Mutating a nanobody against a Campylobacter RNA-binding protein

Target, an RNA-binding protein from Campylobacter (possibly one domain of it): MIKEFLKQYAMLIAEYPEKVTIEEIQHEDNFVEIIITADKSDTGKLIGRDGRIINAIKTVISAYKSKNKTSYKVNIKALEE

Starting nanobody, numbered sequentially along the chain: QVQLQESGGGSVQPGGSLTLSCAASGYTPRIYEMGWFRQAPGKENEGVAAIEFESGSTTYADSVKGRFTISRDNAKDTVYLRMNSLKPEDTAIYYCASIDVDEGELTATLYWGQGTQVTVSS

Predicted starting complex, target first:
Amino acid sequence: MIKEFLKQYAMLIAEYPEKVTIEEIQHEDNFVEIIITADKSDTGKLIGRDGRIINAIKTVISAYKSKNKTSYKVNIKALEE
Amino acid sequence: QVQLQESGGGSVQPGGSLTLSCAASGYTPRIYEMGWFRQAPGKENEGVAAIEFESGSTTYADSVKGRFTISRDNAKDTVYLRMNSLKPEDTAIYYCASIDVDEGELTATLYWGQGTQVTVSS
């Protein structure tokens, strides 16, 4: 499942993995929104030009033999103190 | 918000050639990577080729190496798949996909096109 994979991947990258949480929201039209919340210092590491979360997405779709063409939006939010 | 428009599909005889294109439009703050997947009737989705927009780095499925070439035009947010030496086994719906990044909103989004049919038969 992409949600669990993305959470584990984010925790592997994060300086504060214990603060990582993830939420999945199903939308119409085969569209899924995933919200990853992490420490403020970790948010740039997850999404930046180095493609860290992008690599996780690529790994899922390359290894996942899905019959559905599901679009994903992954949003990174900073945990408020 | 991103729309992927595929074109260039059609029917050809074995040994023929086709070029697919996929243009991204709408709100596209940065395309990180685009690629092609295909799905034949009764088969699972298969990655065919991908290209990273900044580096130009390409990857190919073993089944198409030497026959297919992916390229991009960054100014037009468009990728092309040149398919040569087509075989009946290449018959499938070909889907364009993109991964876009909006660093300001801290988002990464995977989009799919609607697909274009390629048929290789005598």

All structures and binding outcomes here were predicted by computation, and none was measured.

Design 1. R30F and A108G were made together. R30, in CDR1, grazed target R49, and A108, in CDR3, made a backbone hydrogen bond with target V74. The binder was predicted to underperform the starting design, which remained the running best. F30 lay against R49 and G108 kept the backbone bond, but binder L110 lost touch with target I57. Glycine may have loosened CDR3, though the two mutations were not separated.

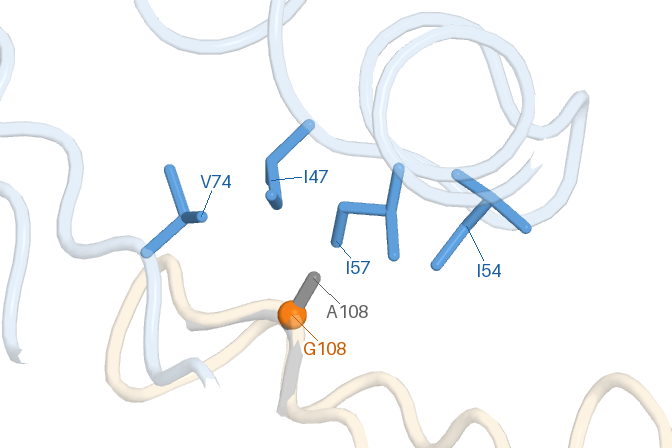
A108G beside target I47, I54, I57 and V74, with the old side chain in gray, the new in orange and target residues in blue. In every panel, a dashed line is a polar contact in that particular model; the discussion ignores those that don't recur across predictions.

Design 2. Next came R30Y, Y32F and L110R. R30 brushed target R49, Y32 rested on target I54, and L110 sat against target I57 and I61 while pairing its backbone with Y72. The result was a far looser predicted binder than the running best and was dropped. No reliable pose emerged. A charge forced against two isoleucines seemed the likeliest problem, although the CDR1 mutations could have contributed.

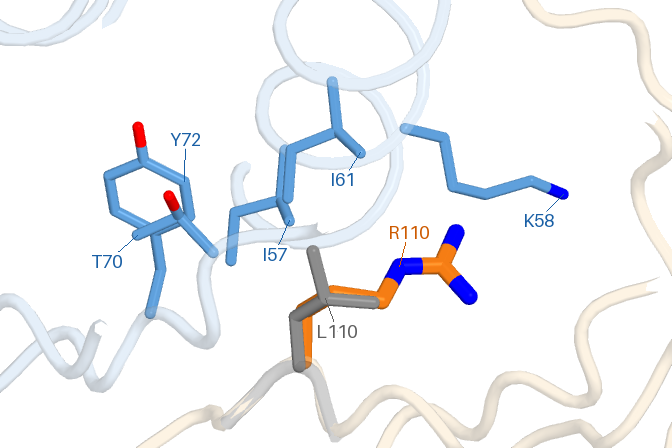
L110R with target I57, K58, I61, T70 and Y72.

Design 3. This combined E52K, V101R and A108V. E52, in CDR2, formed a salt bridge with target K58, V101 touched target I54, and A108 had its backbone bond to V74. The set appeared to improve predicted binding and became the running best. K52 made no lasting contact, so that salt bridge was expendable in this combination. R101 stayed on I54 and hydrogen-bonded to the backbone of target G48, while V108 added packing on I54. Framework Q39 and N45 also gained bonds to the backbone of target Y64. Either CDR3 mutation could have helped.

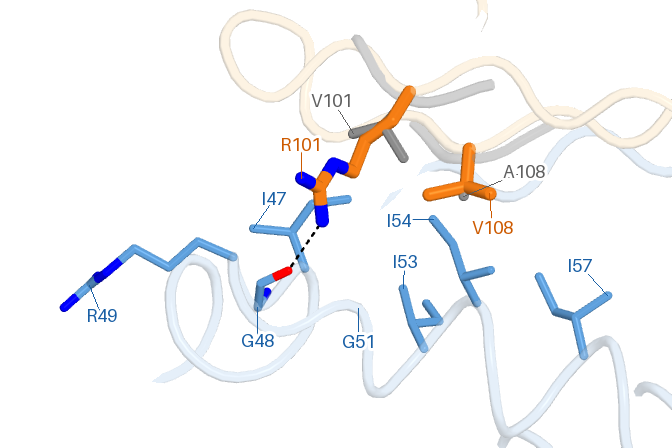
A108V and V101R with target I47, G48, R49, G51, I53, I54 and I57.

Design 4. T109R, L110I and Y111F changed consecutive CDR3 residues. T109 lay against target K73, L110 against target I61, and Y111 only skimmed target S71. These probably left the binder holding much less tightly, by the prediction, and were discarded. R109 still met K73, I110 touched target I57 and Y72 in place of I61, and F111 remained peripheral. Framework Q39 and N45 lost bonds to the target backbone at I61, Y64 and K65. Arginine beside lysine, or a branched residue shifting the fit at 110, might have been responsible.

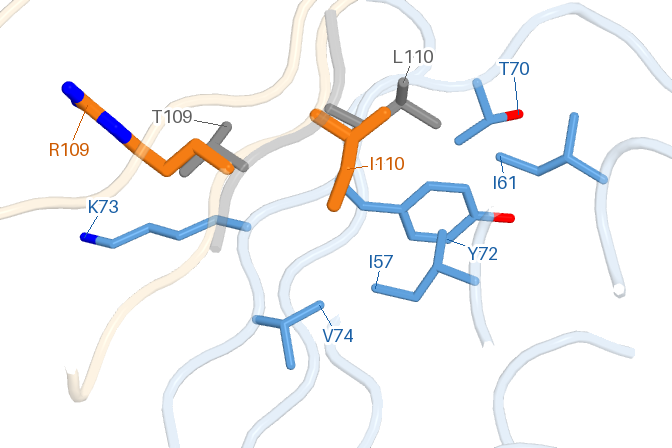
L110I and T109R with target I57, I61, T70, Y72, K73 and V74.

Design 5. E33Q altered the CDR1 glutamate that formed a salt bridge with target K58. Under this mutation, predicted binding was far worse, and E33 was retained. The complex no longer had a credible pose. Glutamine is nearly the same shape but neutral, so the charge itself probably mattered, perhaps all the more with E52 gone.

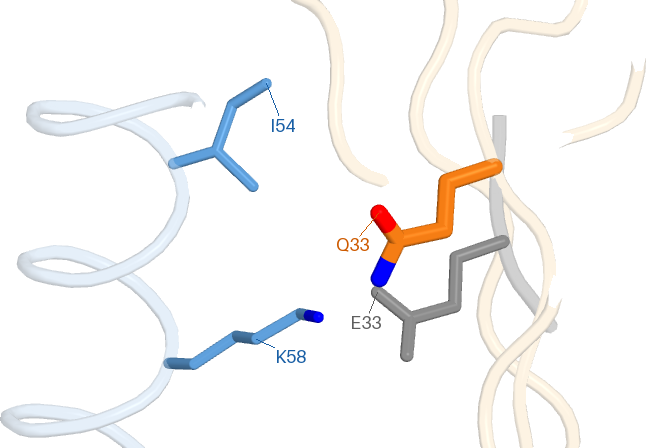
E33Q with target I54 and K58.

Design 6. L110F replaced the leucine that contacted target I61 and paired with the backbone of Y72. The prediction was that it strengthened binding, and it became the running best. F110 kept the backbone bond and covered both I57 and I61. Nearby contacts rearranged: binder Q39 exchanged the backbone of target Y64 for that of S66, N45 bonded to target K69, and I99 and R101 lost some packing. The larger ring presumably filled the hydrophobic helix face better.

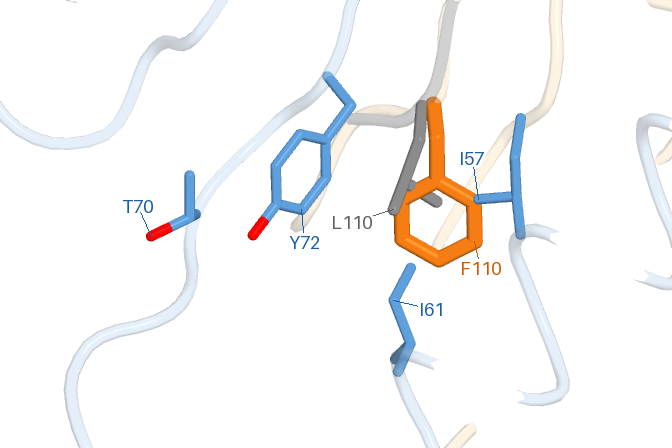
L110F with target I57, I61, T70 and Y72.

Design 7. F110V put a small side chain where the ring had spanned target I57 and I61. This binder underperformed the running best in the prediction, so F110 stayed. V110 preserved the backbone bond to Y72 but reached neither isoleucine, and the framework bonds gained in design 6 disappeared. Valine was apparently too short, and extra packing by binder I99 and R101 did not compensate.

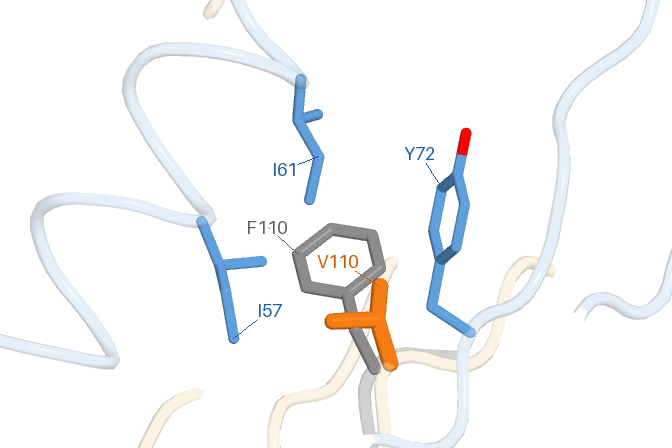
F110V with target I57, I61 and Y72.

Design 8. Y32E changed the CDR1 tyrosine resting on target I54. It gave a looser predicted binder than the running best and was not kept. E32 made only glancing contact with I54. The binder's E54 and E103 gained salt bridges to target R49, but these seemingly could not make up for losing an aromatic cover over a hydrophobic residue.

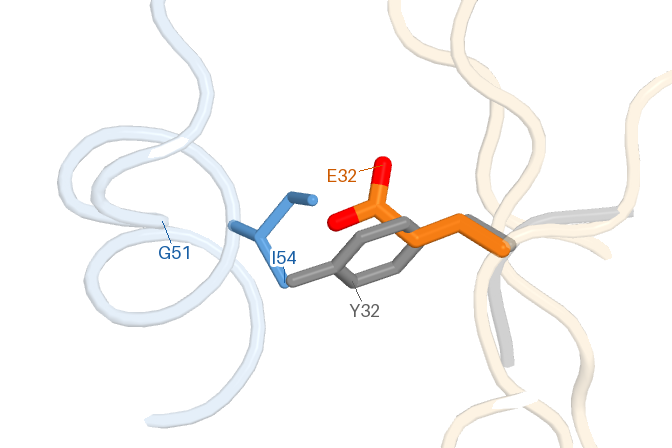
Y32E with target G51 and I54.

Design 9. Y111R replaced a tyrosine that just brushed target S71. It appeared to have essentially no effect on predicted binding, and the running best was unchanged. R111 was equally distant from S71, suggesting that this side chain contributed little.

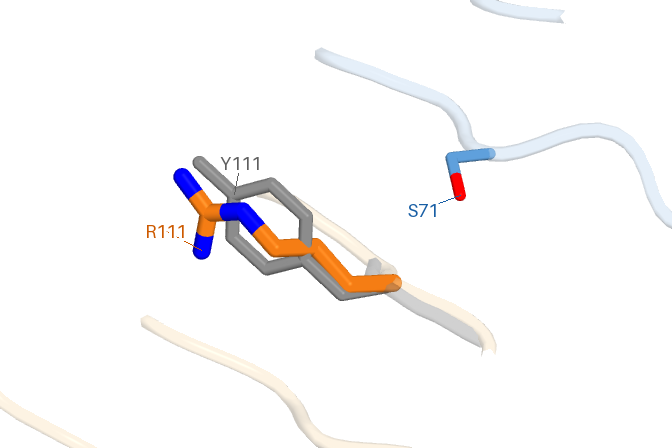
Y111R with target S71.

Design 10. E33Y, L106P and T107V were introduced together. E33 paired with target K58, L106 lay against target I47 and I76 with a backbone bond to I76, and T107 touched target K73. The computed result was probably much weaker binding, and the set was dropped. No dependable pose was found. Losing the E33 charge might have sufficed, as in design 5, and proline also lacks the amide hydrogen often needed for strand pairing.

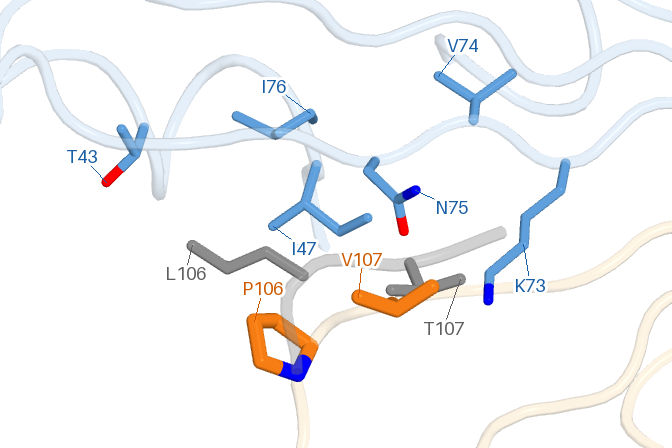
L106P and T107V laid onto the earlier design's pose, with target T43, I47, K73, V74, N75 and I76.

Design 11. This carried R101L, T107K and T109W. R101 lay along target R49 and hydrogen-bonded to the backbone of G48 and R49, while both threonines touched target K73. Under these mutations, predicted binding was worse, and none was kept. L101 contacted I47 and R49 without those hydrogen bonds, W109 lay on K73, and K107 reached N75 but brought its positive charge close to K73. Other binder residues picked up R49, while some framework contacts were lost. Repulsion and the missing arginine bonds were both plausible causes.

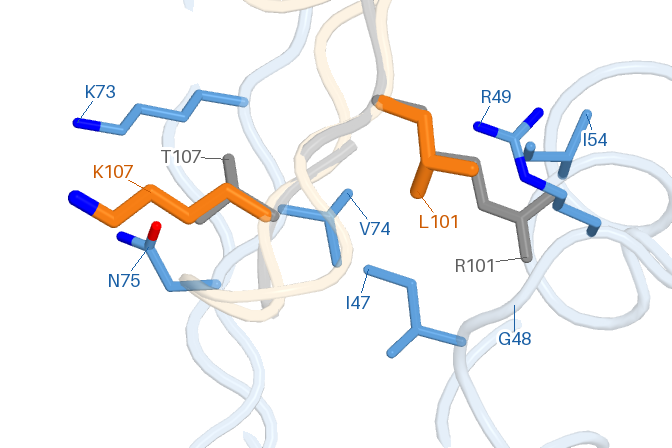
R101L and T107K with target I47, G48, R49, I54, K73, V74 and N75.

Design 12. L106N put a polar residue in place of the leucine touching target I47 and I76. The prediction left binding about unchanged, and the running best stood. N106 lost I47 but kept both the packing and the backbone bond with I76. The main chain seemed to matter more here than a hydrophobic side chain.

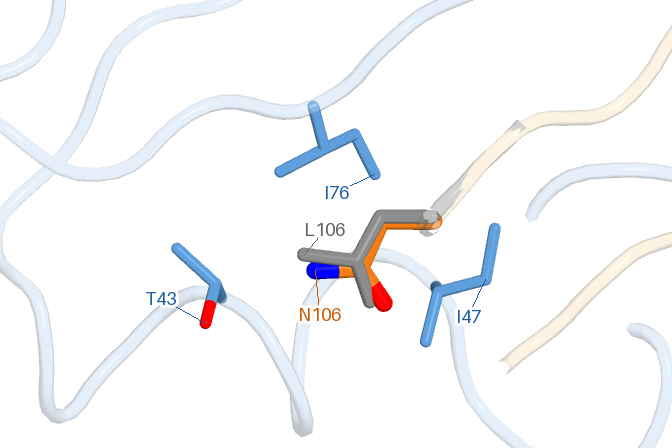
L106N with target T43, I47 and I76.

Design 13. V108A restored the original alanine where valine touched target I54 and paired with the backbone of V74. The binder was predicted to fall far short of the running best, so V108 stayed. A108 kept both interactions, and the small shifts elsewhere did not explain so large a drop. Valine may have filled the space better and favored an extended strand, which would also fit the glycine result in design 1.

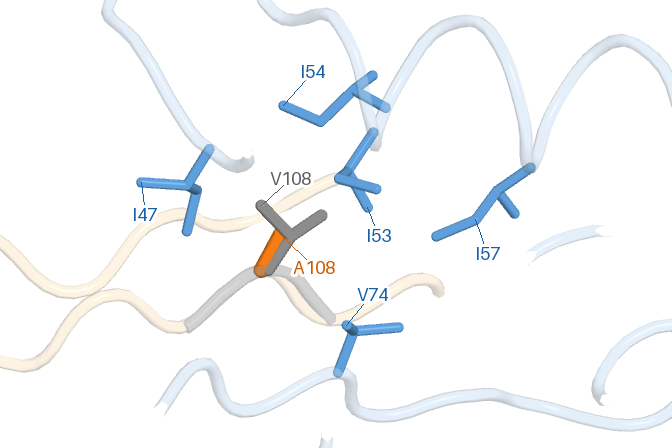
V108A with target I47, I53, I54, I57 and V74.

Design 14. R30N was paired with L106K. R30 had no persistent target contact by this point, and L106 still touched target I47 and I76. The result was a tighter predicted binder and became the running best. N30 also stayed clear of the target, while K106 kept its hold on I76 and exchanged I47 for T43. Lysine's long chain may have suited that edge, or removing R30 may have eased repulsion from a basic surface. Neither mutation was tested alone.

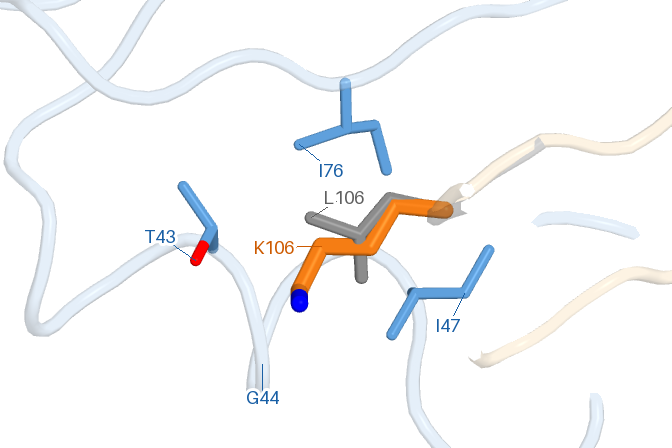
L106K with target T43, G44, I47 and I76.

Design 15. S57A, D100E and Y111R involved two binder residues without lasting target contacts and a tyrosine that skimmed target F31 and S71. They appeared to make little difference to predicted binding and were not carried forward. A57 and E100 remained unengaged and R111 only grazed S71, consistent with all three lying outside the main interface.

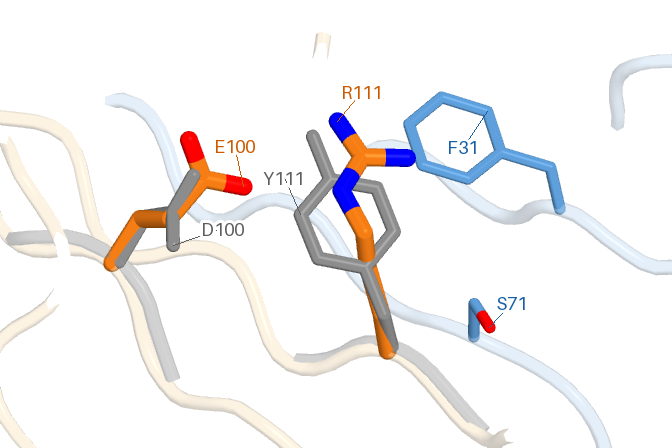
Y111R and D100E with target F31 and S71.

Design 16. Y32F, E33G and F110L changed the residues meeting target I54, K58 and the I57/I61 pair, respectively. By the prediction, they probably left the binder far weaker, and they were rejected. No reliable pose remained. Leucine at 110 had supported a pose earlier, so the lost E33 charge was the leading suspect, though Y32F was never tested alone.

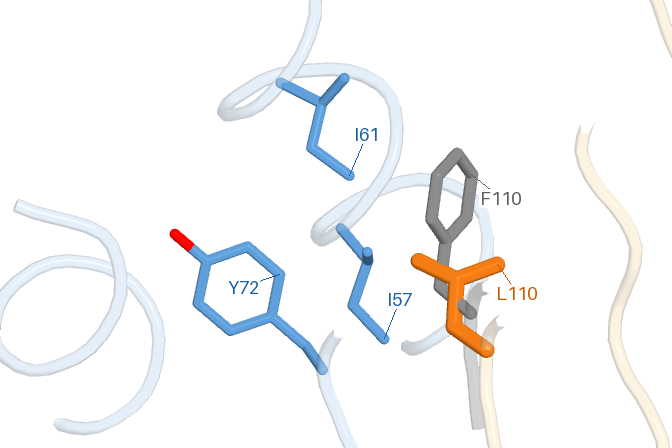
F110L laid onto the earlier design's pose, with target I57, I61 and Y72.

The overall best was design 14, carrying R30N, E52K, V101R, L106K, A108V and L110F. It had a confidently modelled interface and was predicted to bind far better than the start.

Its sequence: QVQLQESGGGSVQPGGSLTLSCAASGYTPNIYEMGWFRQAPGKENEGVAAIKFESGSTTYADSVKGRFTISRDNAKDTVYLRMNSLKPEDTAIYYCASIDRDEGEKTVTFYWGQGTQVTVSS

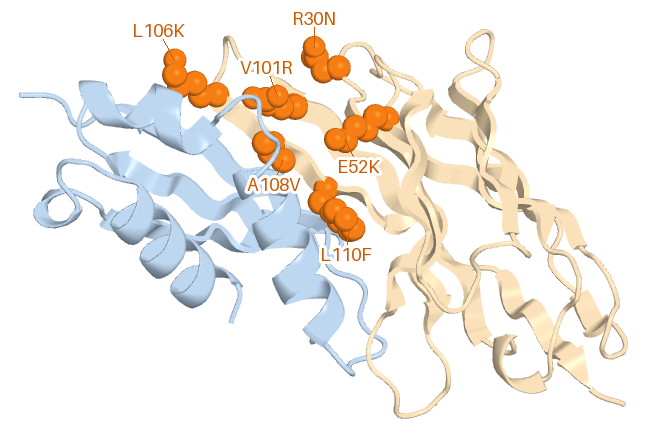
The whole final complex, with the target in pale blue, the binder in pale orange and side chains that differ from the start as orange spheres.

The predictions favored a CDR3 that paired its backbone, at 106, 108 and 110, with target I76, V74 and Y72, while covering the hydrophobic helix face of I54, I57 and I61. Valine was preferred to alanine at 108, and phenylalanine to leucine or valine at 110. In CDR1, the predictions favored the aromatic Y32 on target I54 and, above all, the negative charge of E33 against target K58. R101, bonded to the target backbone at I47 and G48, belonged to the best combination but was never isolated. Framework F37, Q39, E44, N45, Y95 and W112 met the target between I61 and S71 and were not varied.

Binder position 106 accepted polar side chains, and 57, 100 and 111 tolerated the changes tried. The predictions argued most clearly against neutralizing E33, shrinking 108 or 110, and putting an acid at 32. On the weaker evidence of combined mutations, they also disfavored arginine at 110, proline at 106, and positive charges at 107 or 109 beside target K73.